# Shaping a minibinder against a MarR family regulator

An arginine near the end of a helix is the landmark of this site, offering a binder both hydrogen bonds and a long side chain to lie against. It belongs to the target, a MarR family transcriptional regulator from Acidobacteriota. All structures and binding outcomes here are computed predictions, with nothing measured in an experiment.

Target sequence: MSDQSAKYVVDPYEFIHEYIDSVPHLEAMILFWNSRPVGWTCDELSSRLYIPSEQVNGVIRDLVRLQVIQEHPGTPEKFSYFPRSDEQNNLMRSIDDAYRRDLVRISTMLHSKASSPVREFARAFRFRKDKDQ

Starting minibinder, 94 residues: MSEEEIKEILERLKEAIEELEKYIEELKAKGLKGKDFSAKALYLTSAVFLAYRELNKYIGNSEEFKKIRKRLKKIYKFFQYEDAVEILEKDENN

That arginine, R100, initially meets binder residues K35, F79, Y81 and E82. The binder's first helix lies against target V118, F121 and F125, its second crosses target E27, I30, L49 and Y50, and its fourth reaches target R100 through R105.

Every mutation is in the binder, and each design is compared with the parent sequence, meaning the best one so far.

## Y81V+E82Y

Q: What happens with Y81V+E82Y, where a loop enters the fourth helix?

A: The design is predicted to bind more weakly. In the parent sequence, Y81 rests against target R100 and L103, while E82 pairs its backbone with target R100 and leans on R101. The variant cannot be placed reliably. Valine may leave the ring's space unfilled, but either mutation could be responsible.

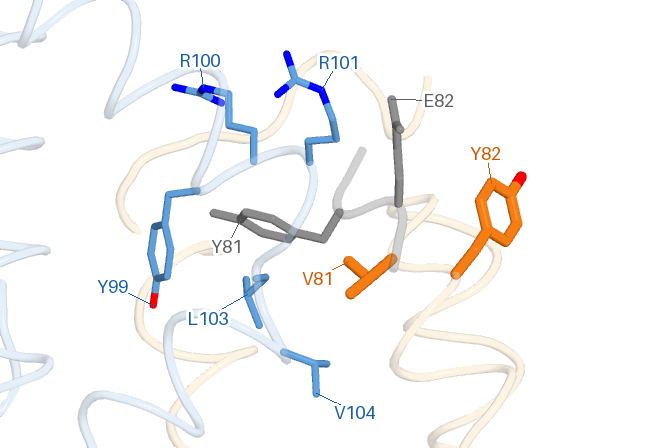
Y81V+E82Y near target R100, R101 and L103, with old side chains gray, new ones orange and target residues blue. These views use one predicted model apiece and draw its polar contacts as dashes; the text counts only contacts that most of the models share.

## L13Y+A39L

Q: How does L13Y+A39L fare, enlarging side chains in the first and second helices?

A: It ranks lower. Binder L13 only grazes target F121, as A39 does target L31 and R48, and the mutated binder has no dependable position on the target. Crowding is plausible, though this pair cannot show where.

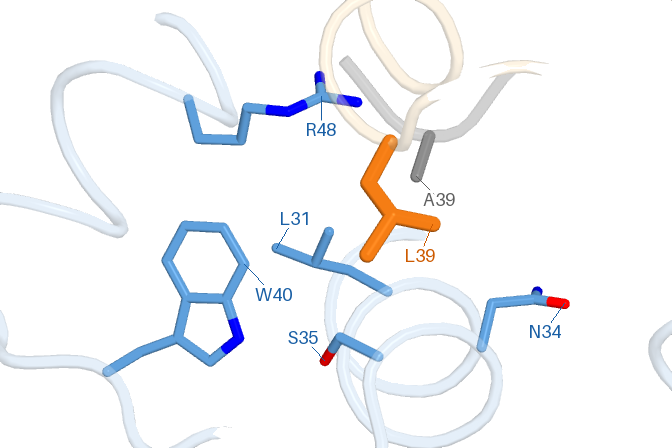
A39L beside target L31, N34 and R48.

## L13Y

Q: What does L13Y do on its own?

A: The result is a predicted loss. The leucine's faint contact with target F121 gives way to an uncertain complex, so this mutation is unfavorable even without A39L. A larger, more polar ring may disturb how the first helix sits within the binder.

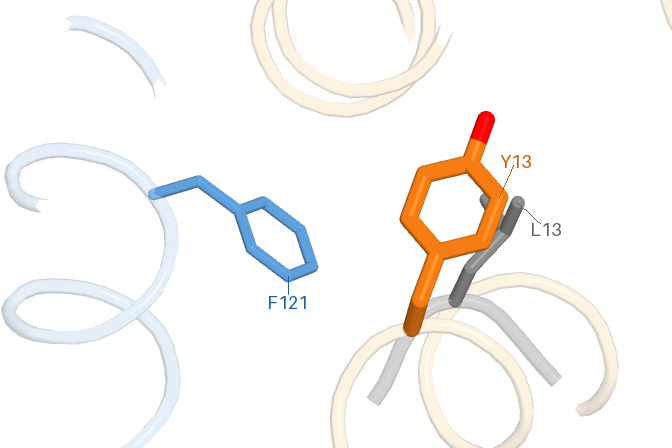
L13Y beside target F121.

## K40Y

Q: How does K40Y, in the second helix, compare with the parent sequence?

A: It is predicted to bind more tightly. The lysine only brushes target R48 and Y50, whereas the tyrosine settles against R48. An aromatic ring probably suits an arginine neighbor better than another positive charge does, supplying a flat surface without repulsion. K40Y joins the parent sequence.

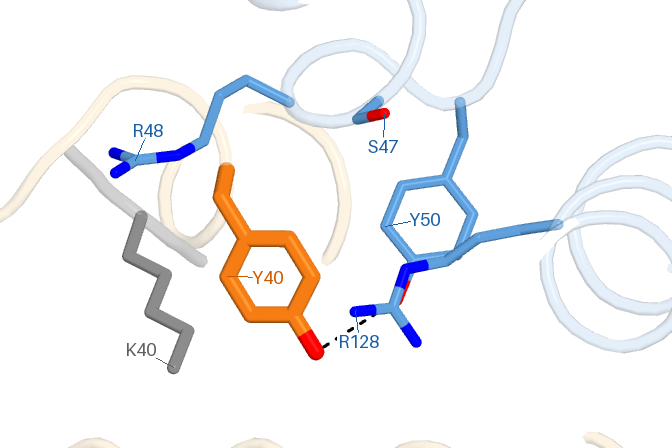
K40Y near target R48 and Y50.

## D83N

Q: What follows from D83N, which turns an acid into an amide in the fourth helix?

A: A large predicted loss follows. Binder D83 pairs backbone to backbone with target R101, lies against D102 and V104, and hydrogen bonds to the target backbone at L103, V104 and R105. With asparagine, no trustworthy arrangement emerges.

The aspartate probably caps the start of a target helix, where exposed backbone NH groups welcome a negative charge. Asparagine removes the like charge beside target D102, but it also trades an accepting oxygen for a donor, which apparently costs much more.

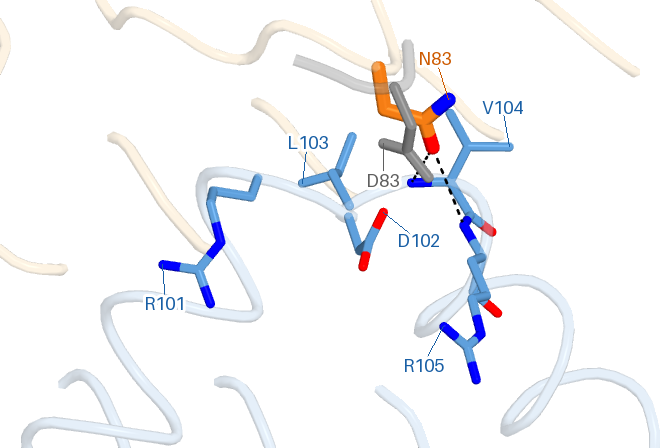
D83N beside the target stretch from R101 to R105.

## I9V+I87L

Q: What is the effect of I9V+I87L, hydrophobic swaps in the first and fourth helices?

A: This design ranks far lower. Binder I9 sits against target V118 and I87 against target V104, but the variant's placement is too uncertain to describe. Valine shortens one side chain and leucine moves the branch of the other, so shape may matter at either position.

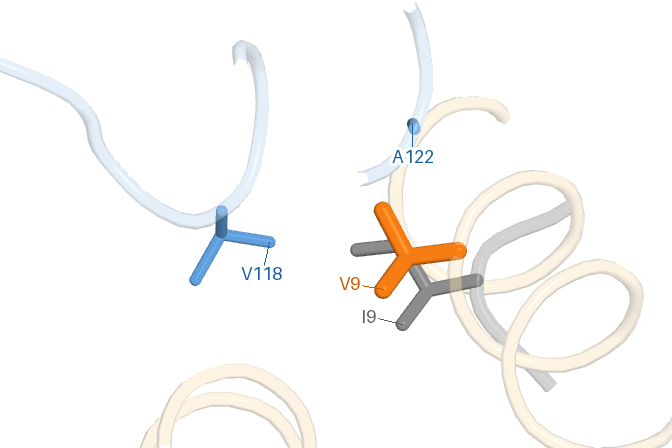
I9V near target V118 and A122.

## F37E

Q: How does the binder respond to F37E, placing a charge in the second helix?

A: It is predicted to bind more weakly. Neither phenylalanine nor glutamate keeps a lasting contact with the target here, so the interface contacts do not explain the result.

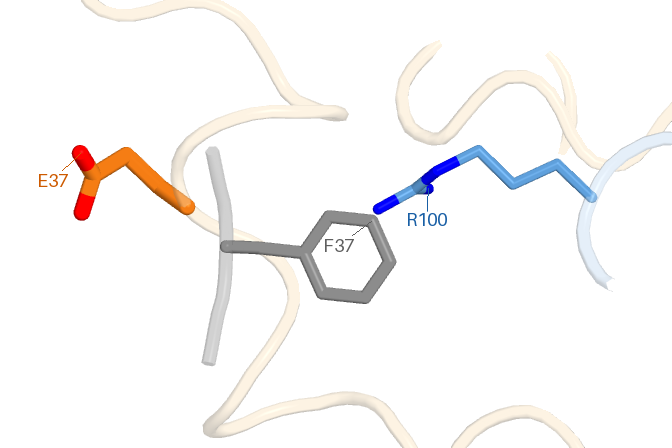
F37E with target R100.

## F37Q

Q: What about F37Q, a neutral polar residue at the same position?

A: The predicted loss is large. Although F37 has no consistent partner on the target, the glutamine variant cannot be positioned with confidence. Since both replacements rank lower, negative charge cannot be the whole reason. The ring may instead support the binder's own fold.

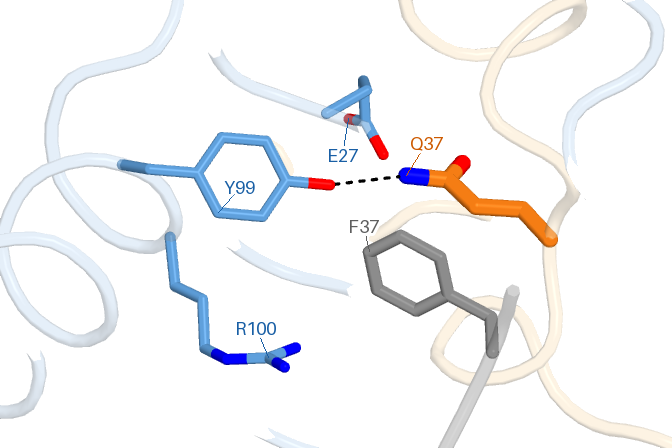
F37Q with target E27, Y99 and R100.

## I87M

Q: Where does I87M, in the fourth helix, rank?

A: It ranks lower than the parent sequence. Methionine keeps the isoleucine's contact with target V104, and binder F49 gains one with target L103, so the contacts offer no clear explanation. The stiffer, beta-branched isoleucine may fit better, which is also compatible with the earlier design containing I87L.

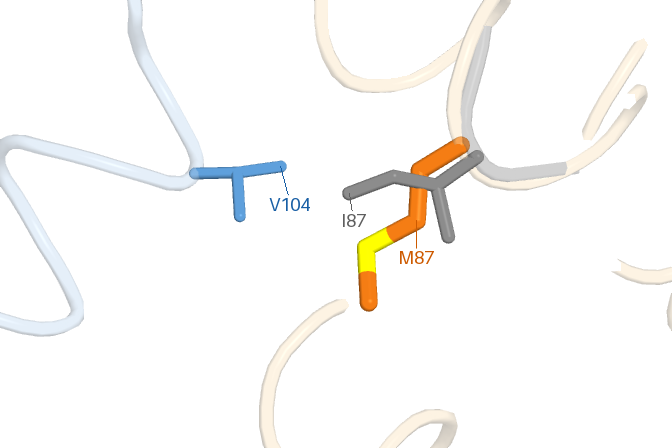
I87M beside target V104.

## E19D+E82Y

Q: What comes of E19D+E82Y, in the first and fourth helices?

A: Weaker binding is predicted. Binder E19 hydrogen bonds to target Y50 and forms a salt bridge with R128, while binder E82 meets target R100 and R101. The new complex is unresolved. Aspartate may be too short to reach the same partners, but E82Y appears in both this design and an earlier lower-ranked pair, and neither mutation is isolated.

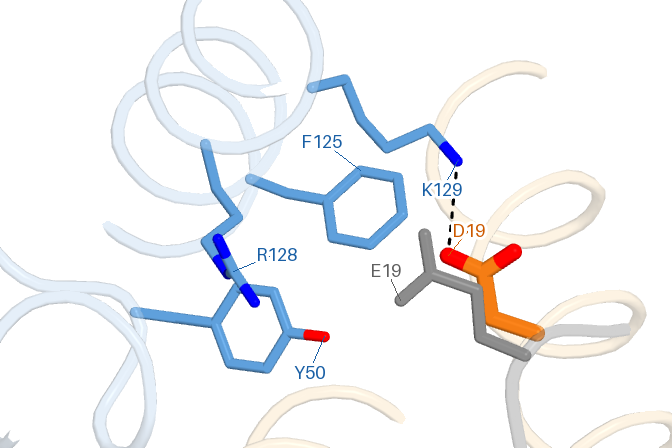
E19D near target Y50 and R128.

## A84Y

Q: How does A84Y, adding a ring to the fourth helix, affect the prediction?

A: The design is predicted to bind much more weakly. The alanine lightly touches target V104, and with tyrosine the binder finds no convincing seat. There may be little room here, so that a ring displaces neighboring binder D83 from its hydrogen bonds.

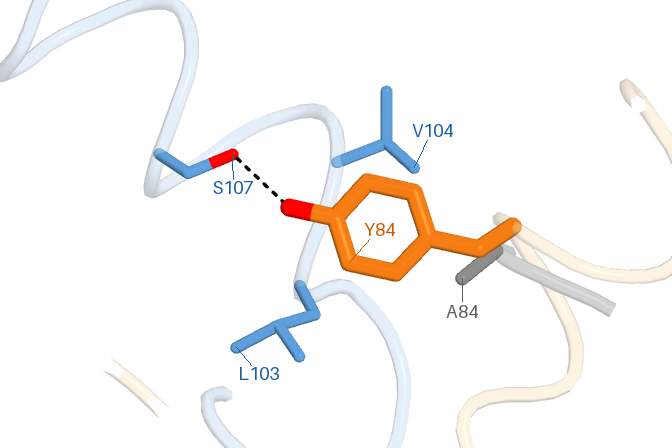
A84Y near target L103, V104 and S107.

## A16W+D83V

Q: What happens when A16W+D83V alters the first and fourth helices together?

A: The pair ranks far lower. Binder A16 nestles against target F121 and F125, and D83 engages target R101 through R105, while the variant yields no reliable complex. Valine's side chain cannot hydrogen bond, which fits the lesson of D83N, but the bulky tryptophan could also contribute.

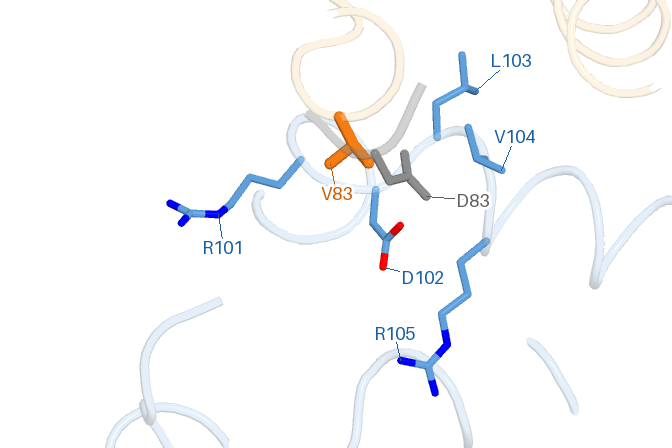
D83V beside target R101 through R105.

## Y43H

Q: What does Y43H, exchanging rings in the second helix, bring?

A: It brings a large predicted gain. The tyrosine lies against target L49 and Y50 and has a backbone hydrogen bond to target E27. Histidine retains L49 and Y50 while both packing against E27 and hydrogen bonding to it. Binder Y40 also gains contact with target S35.

The smaller ring, with its nitrogen donor, may suit an acid bordered by hydrophobic residues and let the helix settle closer. Y43H is carried forward with K40Y.

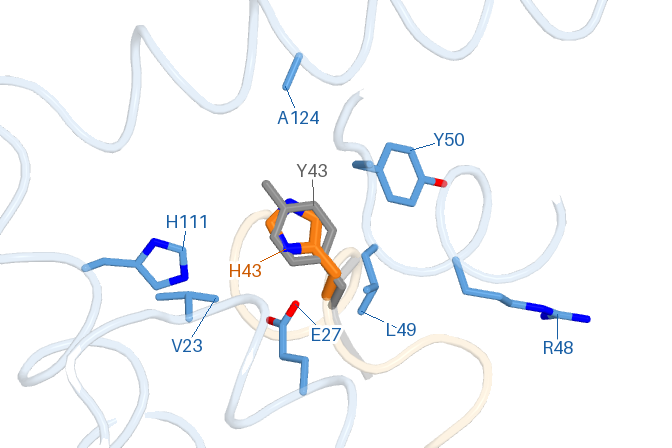
Y43H among target E27, L49 and Y50.

## Q80K

Q: How does Q80K, in the loop after the third helix, fare?

A: Much weaker binding is predicted. Glutamine and lysine both merely skim target R100, so no change in contacts accounts for the drop. Repulsion from the arginine is possible, though any such cost may depend on the rest of the binder.

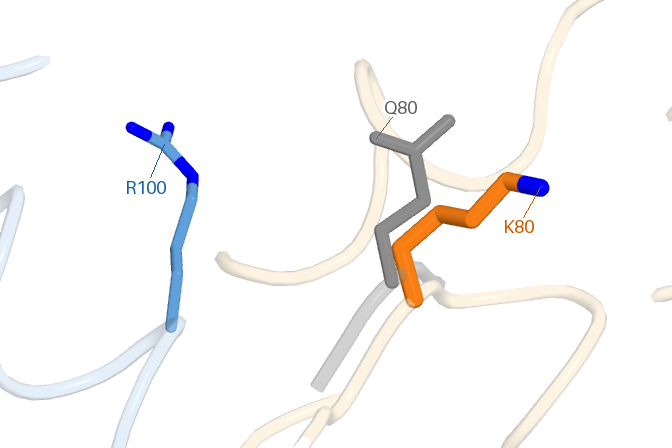
Q80K near target R100.

## T45I+Q80K

Q: What happens with T45I+Q80K, combining that loop mutation with one in the second helix?

A: This design ranks higher. Like the threonine, I45 only grazes target L103, and K80 remains marginal to target R100. Binder E19 loses its salt bridge with target R128, so the contacts do not explain the gain.

Comparison with Q80K alone shows that T45I helps when K80 is present, perhaps by improving hydrophobic packing around the second helix. Its effect without K80 is unknown. Both mutations enter the parent sequence.

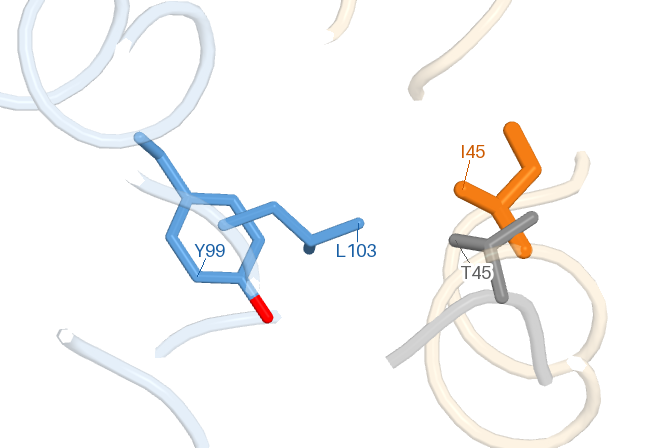
T45I near target Y99 and L103.

## L42F

Q: What is the effect of L42F, in the second helix?

A: It produces a large predicted loss. The leucine fits among target E27, I30 and Y99, whereas the phenylalanine variant has no well-defined placement. A wider, rigid ring probably overfills this space, and the parent sequence keeps L42.

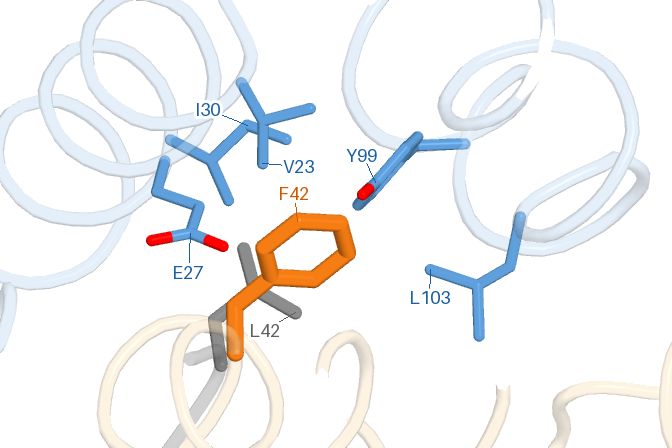
L42F laid onto the parent sequence's pose, near target E27, I30 and Y99.

## K40Y+Y43H+T45I+Q80K

The best design overall carries K40Y+Y43H+T45I+Q80K. It ranks far higher than the start, and its interface is predicted with confidence.

Final sequence: MSEEEIKEILERLKEAIEELEKYIEELKAKGLKGKDFSAYALHLISAVFLAYRELNKYIGNSEEFKKIRKRLKKIYKFFKYEDAVEILEKDENN

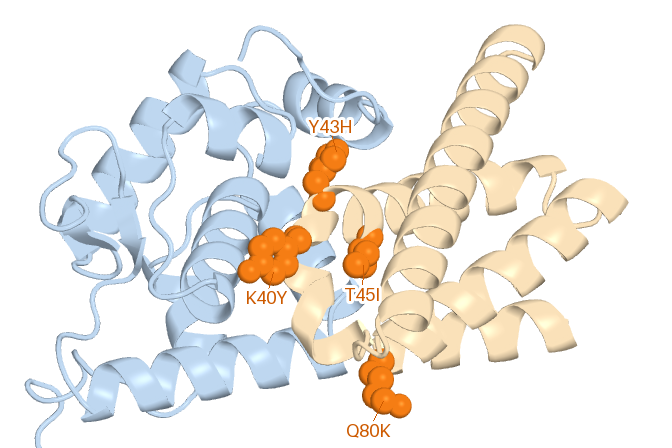
The whole final complex, with the target pale blue, the binder pale orange and the side chains of K40Y+Y43H+T45I+Q80K as orange spheres.

## What this target wants from a binder

The predictions favor an interface carried by the binder's second helix and the region entering its fourth, with the first helix's initial contacts no longer evident in the final model. On the second helix, they favor tyrosine at position 40 against target L31, S35, W40 and R48, leucine at 42 against target E27, I30 and Y99, and compact histidine at 43 against target L49 and Y50. Binder S46 hydrogen bonds to target E27 in the final complex, although the H43 bond to that acid is no longer seen.

Around target R100, the modelled binder supplies hydrogen bonds from K35, S38, F79 and E82, plus the ring of Y81. Beyond it, the predictions favor aspartate at binder position 83, facing the target backbone from L103 to R105, and isoleucine at 87 against target V104.

They disfavor neutralizing binder D83, placing large rings at positions 13, 42 or 84, and making position 37 polar. Lysine at 80 is favored only in the company of isoleucine at 45, so those mutations are best judged together.